The target was the small subunit of exodeoxyribonuclease 7 from Mycobacteriales, part of an enzyme that degrades single-stranded DNA. The binding site lay mostly along its helices, where a tryptophan and several aliphatic side chains formed a hydrophobic surface bordered by glutamates.

Target sequence: MVPEDDNGKTRSTTPISQLGYEACRDELIDVVRLLEQGGLDLDASLKLWERGEQLAKRCDEHLAGARQRVADTLAASEAEEA

The starting design was an 80-residue minibinder: SPIMEFITAATKIFSRVLLSMPGLTDEEARKIAKSFAKLAVPIIMIVYGIPEGEKEELSRFVNEQFDKARKRAMEIKANQ

Structure prediction before any mutation:
Amino acid sequence: MVPEDDNGKTRSTTPISQLGYEACRDELIDVVRLLEQGGLDLDASLKLWERGEQLAKRCDEHLAGARQRVADTLAASEAEEA
Amino acid sequence: SPIMEFITAATKIFSRVLLSMPGLTDEEARKIAKSFAKLAVPIIMIVYGIPEGEKEELSRFVNEQFDKARKRAMEIKANQ
């Protein structure tokens, strides 16, 4: 029987696709800290590792979008000067 | 260093995976090592703020660490 959690949407249950960059990065830092502590069995370590991969991928999506918006802004500025 | 602490934790997990797999070939171990290294690099860059211009050097270093861990794990398996 799995215990019910009245606030079960505050941690790993929140879909990564709904996390902003800052939230994603903060959770990734926590994942890294937990992995560095050790003491987890292999199954738990692999689940946490997989979570870290998903968070890092999400962070990269945010950064790629930000880089594209900066590039678009610079291109627009150069067009105005021309 | 904090980066080496994470790499050490990650290579320990990787080594436990290899040691848990009966009949693992060296080719399969190399693929798993590359997969772990591929995942570790972006985590390190994001958490520790490594600039994009240093990615290739970081990637080479991380791959070397997982390659060393692979060799040690495969030697242990060969002696079992």
């Amino acid at each position: 029987m799995v215990p019910e959690d009245d606030n079960g949407k505050t941690r790993s249950t929140t879909p990564i696709s709904q996390l902003g960059y800052e939230a994603c990065r903060d959770e990734l830092i926590d994942v890294v800290r937990l992995l560095e502590q050790g003491g987890l069995d292999l199954d738990a370590s692999l689940k946490l590792w997989e979570r870290g991969e998903q968070l890092a991928k999400r962070c990269d999506e945010h950064l790629a979008g930000a880089r594209q918006r900066v590039a678009d802004t610079l291109a627009a500025s150069e067009a105005e000067e021309a | 260093s904090p980066i080496m602490e994470f790499i050490t934790a990650a290579t320990k997990i990787f080594s436990r995976v290899l040691l848990s797999m009966p009949g693992l070939t060296d080719e399969e171990a190399r693929k798993i090592a590359k997969s772990f290294a591929k995942l570790a690099v972006p985590i390190i860059m994001i958490v520790y703020g490594i600039p994009e211009g240093e990615k290739e050097e970081l990637s080479r270093f991380v791959n070397e660490q997982f390659d060393k861990a692979r060799k040690r794990a495969m030697e242990i398996k060969a002696n079992q």

All structures and binding effects described here were predicted by computation, and none was measured.

The binder met the target with two helices. From the first, Phe6 lay against target Val32, Glu36 and Trp49, while Ile13, Arg16 and Val17 covered the stretch from target Leu40 to Leu46. From the second, Phe36, Leu39 and Ala40 gathered around target Trp49, and Ile43, Ile46 and Val47 around target Leu28. Each mutant was built on the current lead, the best design up to that point, and compared with it.

As a result of p.Ile43Leu, in the second helix, predicted affinity was lost. Ile43 had rested on target Leu28 and Gly52, and the leucine version could not be placed on the target reliably. The two side chains have the same size but branch at different carbons, which suggested that shape mattered here as well as hydrophobicity.

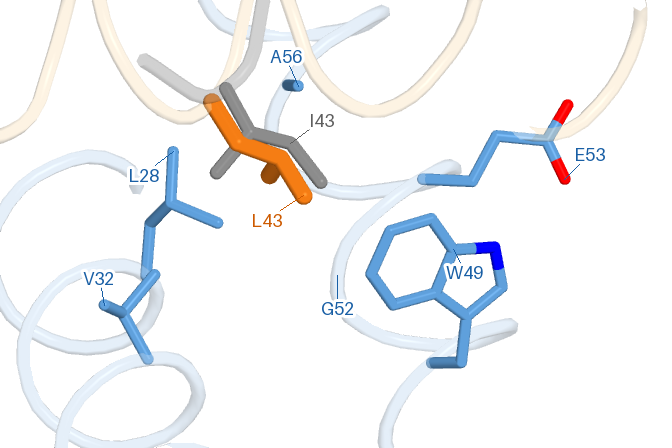
The p.Ile43Leu site near target Leu28, Trp49 and Gly52, with the old side chain in gray, the new one in orange and target residues in blue. Each close-up shows one of several predicted models, with close polar atoms joined by dashes; the text goes by what most predictions agree on, which may be fewer bonds.

The change p.Val47Ala loosened the binder's modelled hold. One turn further along the same helix, Val47 had touched target Leu28 and Ile29. The mutant gave no dependable bound structure, but alanine's lone methyl group was probably too short to cover that hydrophobic pair.

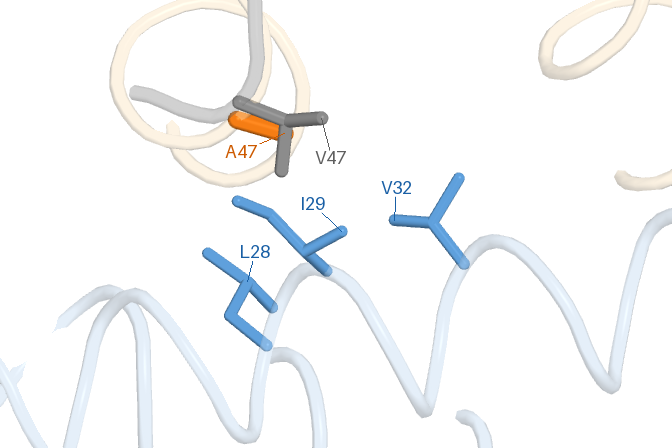
The p.Val47Ala site with target Leu28, Ile29 and Val32.

The predicted affinity conferred by p.Ala9Gly trailed that of the current lead. Ala9, in the first helix, had leaned on target Glu36, and with glycine the binding arrangement became uncertain. Glycine both removes the methyl group and makes a helix less stable, so either effect could have contributed.

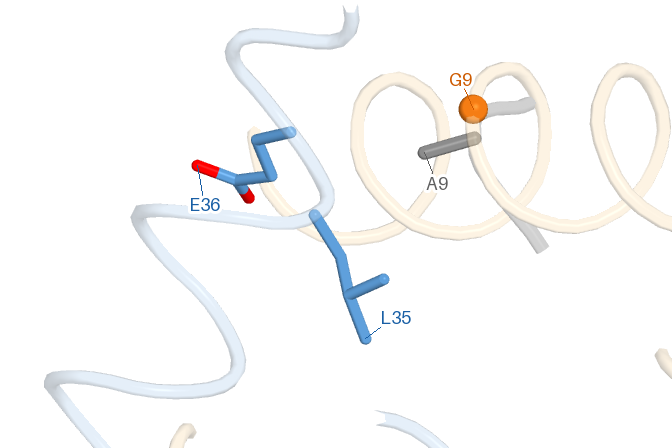
The p.Ala9Gly site with target Leu35 and Glu36.

Computationally, the binder carrying p.Phe6Leu + p.Ala9Gly bound less well than the current lead. It gave up the aromatic ring that had spanned target Val32, Glu36 and Trp49, along with the alanine beside that glutamate, and no convincing complex emerged. Because the glycine had already been costly alone, leucine's share of the loss was unclear.

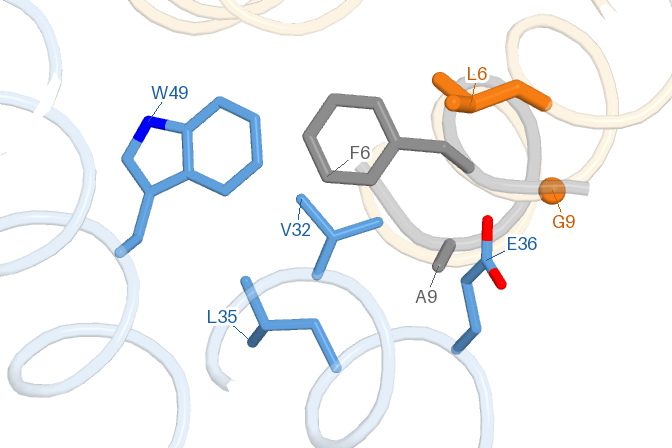
The p.Phe6Leu + p.Ala9Gly sites with target Val32, Leu35, Glu36 and Trp49.

With p.Ser20Ala, predicted affinity was neither gained nor lost. Serine and alanine alike only grazed target Leu42 from this spot in the first helix, so the hydroxyl appeared to contribute little. The starting design remained the current lead.

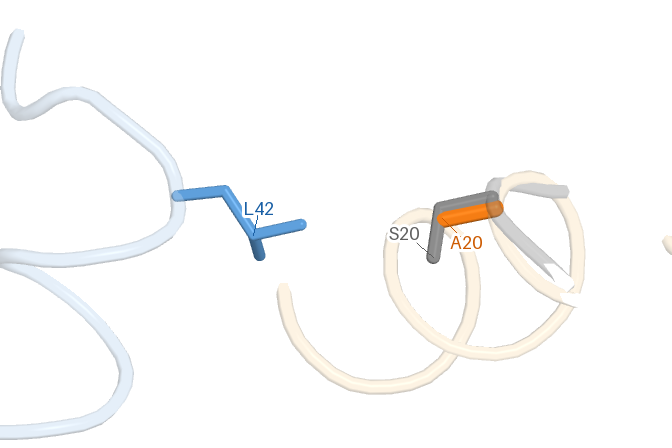
The p.Ser20Ala site with target Leu42.

The effect of p.Arg16Ile was a looser computed hold. Arg16 had reached from the first helix to a target loop, hydrogen bonding to the backbone of Leu40, and had also lain against target Leu42. The mutant's placement was unreliable, leaving the cause open. Isoleucine cannot make that hydrogen bond, but its bulk close to the backbone may simply have fitted poorly.

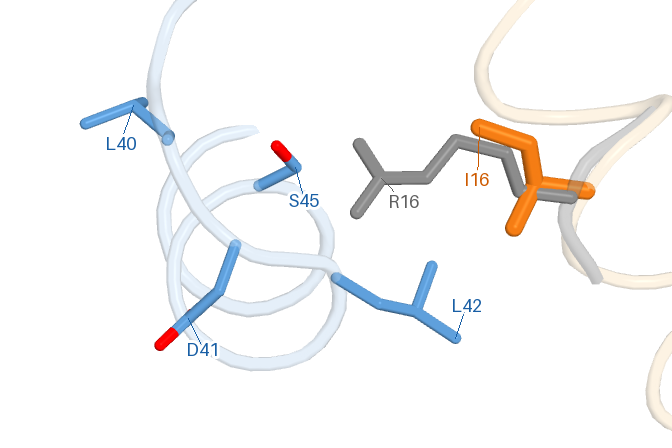
The p.Arg16Ile site with target Leu40, Asp41, Leu42 and Ser45.

The affinity predicted for p.Ile13Leu far exceeded that of the current lead. In the first helix, Ile13 had touched only target Ser45, whereas leucine reached Ser45, Leu46 and Trp49. Moving the branch one carbon outward apparently let the side chain settle onto the hydrophobic surface, outweighing a lost contact between binder Ala40 and target Trp49. This mutant became the current lead.

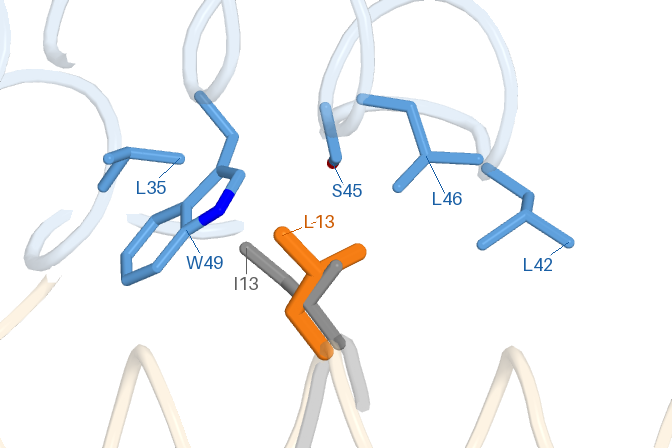
The p.Ile13Leu site with target Ser45, Leu46 and Trp49.

In the calculations, the binder carrying p.Glu5Arg + p.Ile43Met bound more favorably than the current lead. Glu5, in the first helix, had held a negative charge near target Glu36, and arginine laid a positively charged side chain against it instead. At binder position 43, isoleucine had by now been touching only target Leu28, while the longer, flexible methionine reached Trp49, Gly52 and Glu53.

Target Glu36 did lose its backbone hydrogen bond with binder Phe6 and its contact with binder Ala9. Relief of charge repulsion and better packing were both plausible sources of the net gain, but neither mutation was tested alone. Both were carried forward.

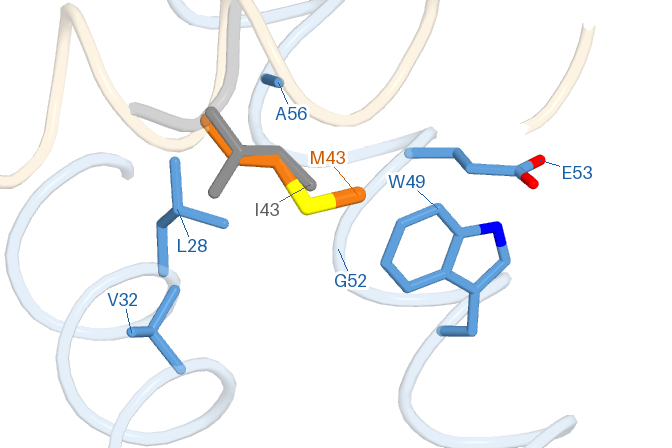
The p.Ile43Met site with target Leu28, Trp49, Gly52 and Glu53.

As a result of p.Met43Leu, a great deal of predicted affinity was lost. Leucine sat against target Leu28 and Val32, abandoning methionine's contacts with Trp49, Gly52 and Glu53, and the return of binder Ala9 to target Glu36 did not compensate. Leucine had now fared worse than both isoleucine and methionine here, suggesting that its forked tip suited the surface near target Gly52 poorly.

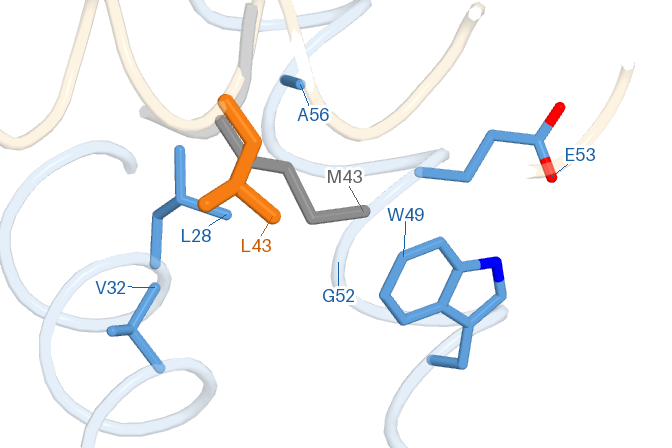
The p.Met43Leu site with target Leu28, Val32, Trp49 and Gly52.

The change p.Phe36Ile left the modelled hold looser. Both side chains reached target Trp49 from the second helix, but in the mutant, binder Leu13 lost touch with target Leu46 while binder Ala40 regained the tryptophan. A flat ring may have matched the tryptophan better, or helped to position the neighboring side chains.

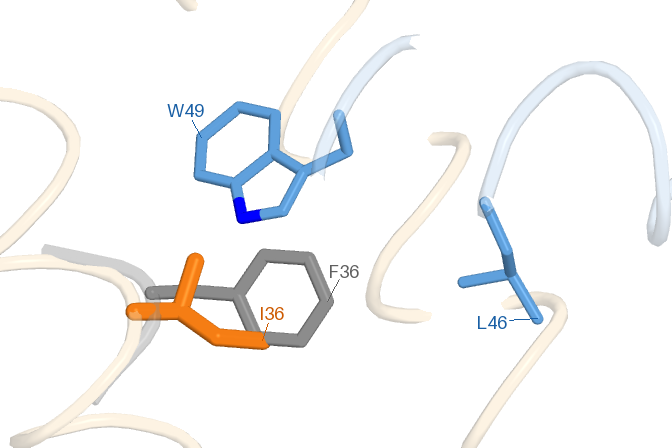
The p.Phe36Ile site with target Leu46 and Trp49.

The computed affinity conferred by p.Tyr48Phe roughly equaled that of the current lead. Tyr48, in the second helix, had hydrogen bonded to target Glu36, whereas phenylalanine only brushed Val32 and Glu36. The bond seemed to be worth little, perhaps because water could satisfy the glutamate about as well. Tyrosine was kept.

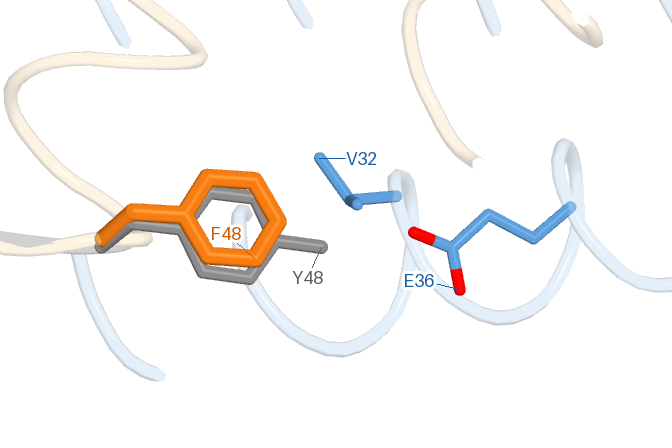
The p.Tyr48Phe site with target Val32 and Glu36.

Computationally, the p.Phe6His + p.Tyr48Gln mutant bound far less well than the current lead. Phe6 had covered target Val32, Glu36 and Trp49, with Tyr48 bonded to the same glutamate, and the mutant had no trustworthy position on the target. Replacing two large aromatics with smaller, more polar residues probably weakened the packing, though the blame could not be divided between them.

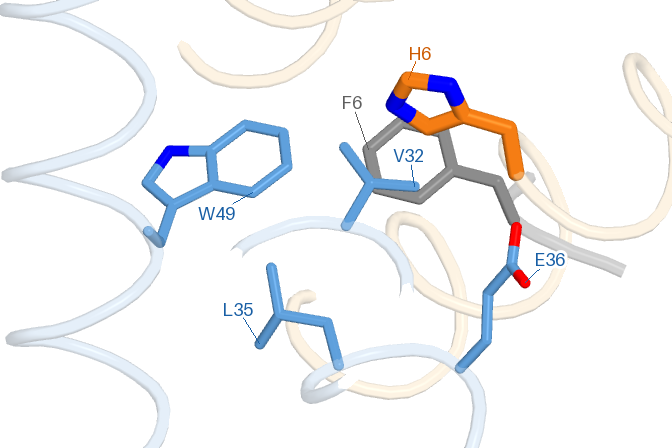
The p.Phe6His site with target Val32, Leu35, Glu36 and Trp49.

With p.Phe6Tyr + p.Met43Asn, predicted affinity fell sharply. Both original side chains had touched target Trp49, and the bound structure was uncertain without them. Tyrosine added a hydroxyl beside a hydrophobic surface, and asparagine put a short polar amide in place of a long nonpolar chain. Either could have been costly to bury.

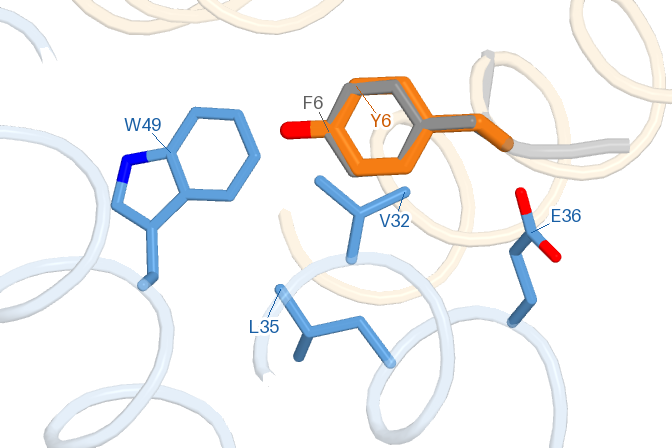
The p.Phe6Tyr site with target Val32, Leu35, Glu36 and Trp49.

The effect of p.Phe6His + p.Phe36Tyr was a much looser predicted hold. Histidine kept the contact with target Val32 but lost Glu36 and Trp49, while binder Tyr36 still met the tryptophan as phenylalanine had. That pattern pointed toward position 6, although a penalty from the tyrosine could not be excluded.

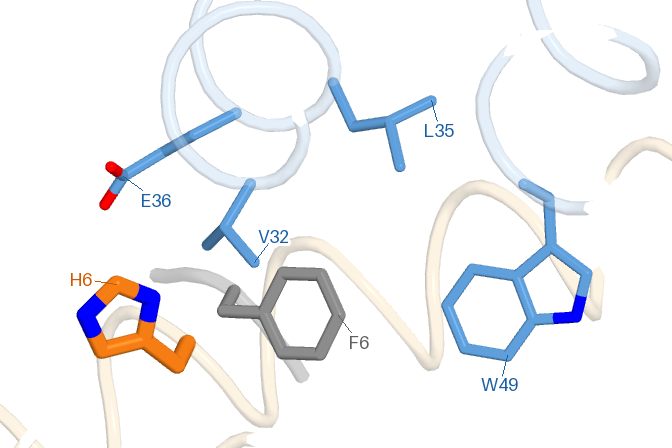
The p.Phe6His site with target Val32, Glu36 and Trp49.

The affinity expected from p.Phe6Lys trailed that of the current lead by a wide margin. Lysine offered a flexible, charged chain where a ring had bridged target Val32, Glu36 and Trp49, and no reliable complex resulted. Pairing with the glutamate was chemically possible, but hydrophobic coverage seemed to matter more at this position.

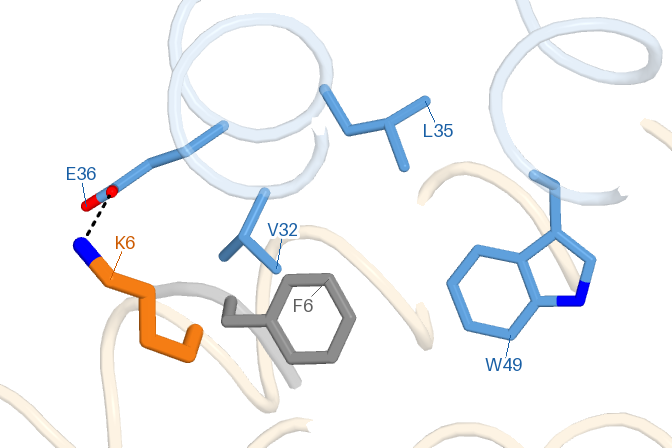
The p.Phe6Lys site with target Val32, Leu35, Glu36 and Trp49.

In the calculations, the binder carrying p.Leu39Thr bound more favorably than the current lead. From the second helix, threonine kept leucine's contacts with target Trp49 and Glu53 and added a hydrogen bond to Glu53. With one methyl and one hydroxyl, it probably suited this boundary between nonpolar and charged surface. Binder Ala40 also regained target Trp49, while binder Met43 let go of Glu53. The mutation joined the current lead.

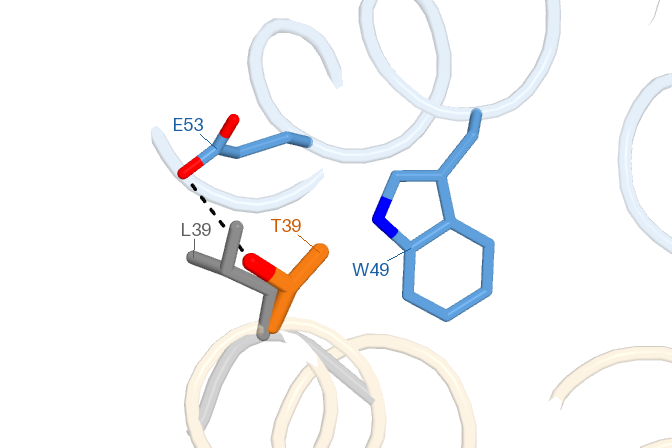
The p.Leu39Thr site with target Trp49 and Glu53.

As a result of p.Arg16Phe, predicted affinity was essentially unchanged. Phenylalanine gave up the hydrogen bond to the backbone of target Leu40 and only skimmed Leu42, while binder Val47 picked up target Val32. The bond therefore looked dispensable, making side-chain shape a likelier explanation for isoleucine's earlier loss here. Arginine stayed.

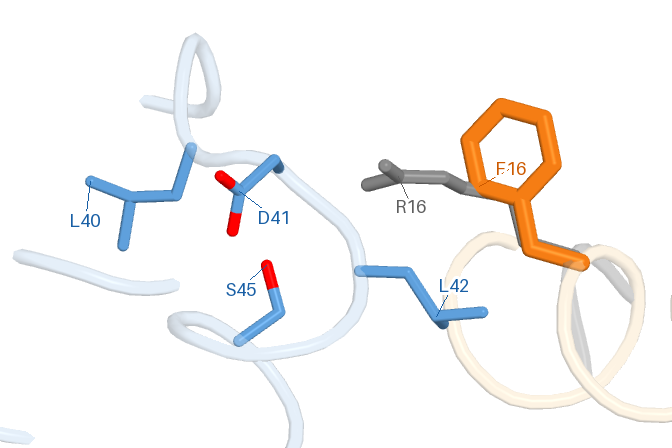
The p.Arg16Phe site with target Leu40, Asp41, Leu42 and Ser45.

The change p.Val17Pro made the modelled hold neither tighter nor looser. Val17, in the first helix, had rested on target Leu46, whereas proline made only glancing contact with Leu42. Binder Val47 gained target Val32, and binder Arg5 lost a salt bridge that it made to target Glu36 in the current lead. Proline usually disrupts helices, and the contacts did not explain why it was tolerated. Valine was retained.

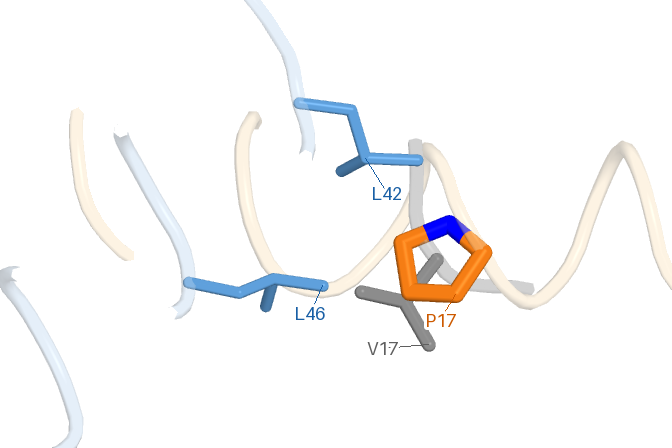
The p.Val17Pro site with target Leu42 and Leu46.

The best design overall carried p.Glu5Arg + p.Ile13Leu + p.Leu39Thr + p.Ile43Met. It was predicted to bind far better than the starting design, and its interface was modelled with confidence.

Final sequence: SPIMRFITAATKLFSRVLLSMPGLTDEEARKIAKSFAKTAVPMIMIVYGIPEGEKEELSRFVNEQFDKARKRAMEIKANQ

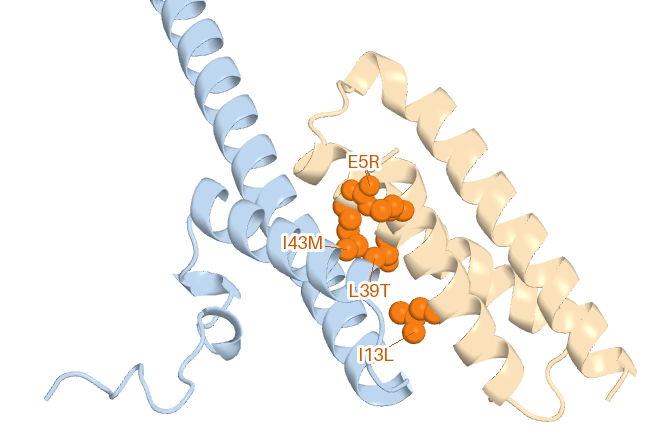
The whole final complex, with the target in pale blue, the binder in pale orange and the side chains that differ from the start as orange spheres.

Taken together, the predictions favored a binder that surrounded target Trp49 with well-fitted hydrophobic side chains: phenylalanine at binder positions 6 and 36, leucine at 13 and methionine at 43, with alanines at 10 and 40 alongside. Binder Ile46 and Val47 extended that surface over target Leu28 and its neighbors. At the acidic border, they favored threonine at binder position 39 beside target Glu53, and the best design set Arg5 against target Glu36, although that mutation's separate worth was untested. Binder positions 16, 17, 20 and 48 each tolerated a substitution without gaining from it.

The predictions disfavored lysine at binder position 6, as well as every combination that replaced its phenylalanine, and they penalized trimming Ala9 or Val47. They also ran against isoleucine at 13, 16 or 36 and leucine at 43, so on this target the reach and branching of a hydrophobic side chain appeared to decide whether it fitted.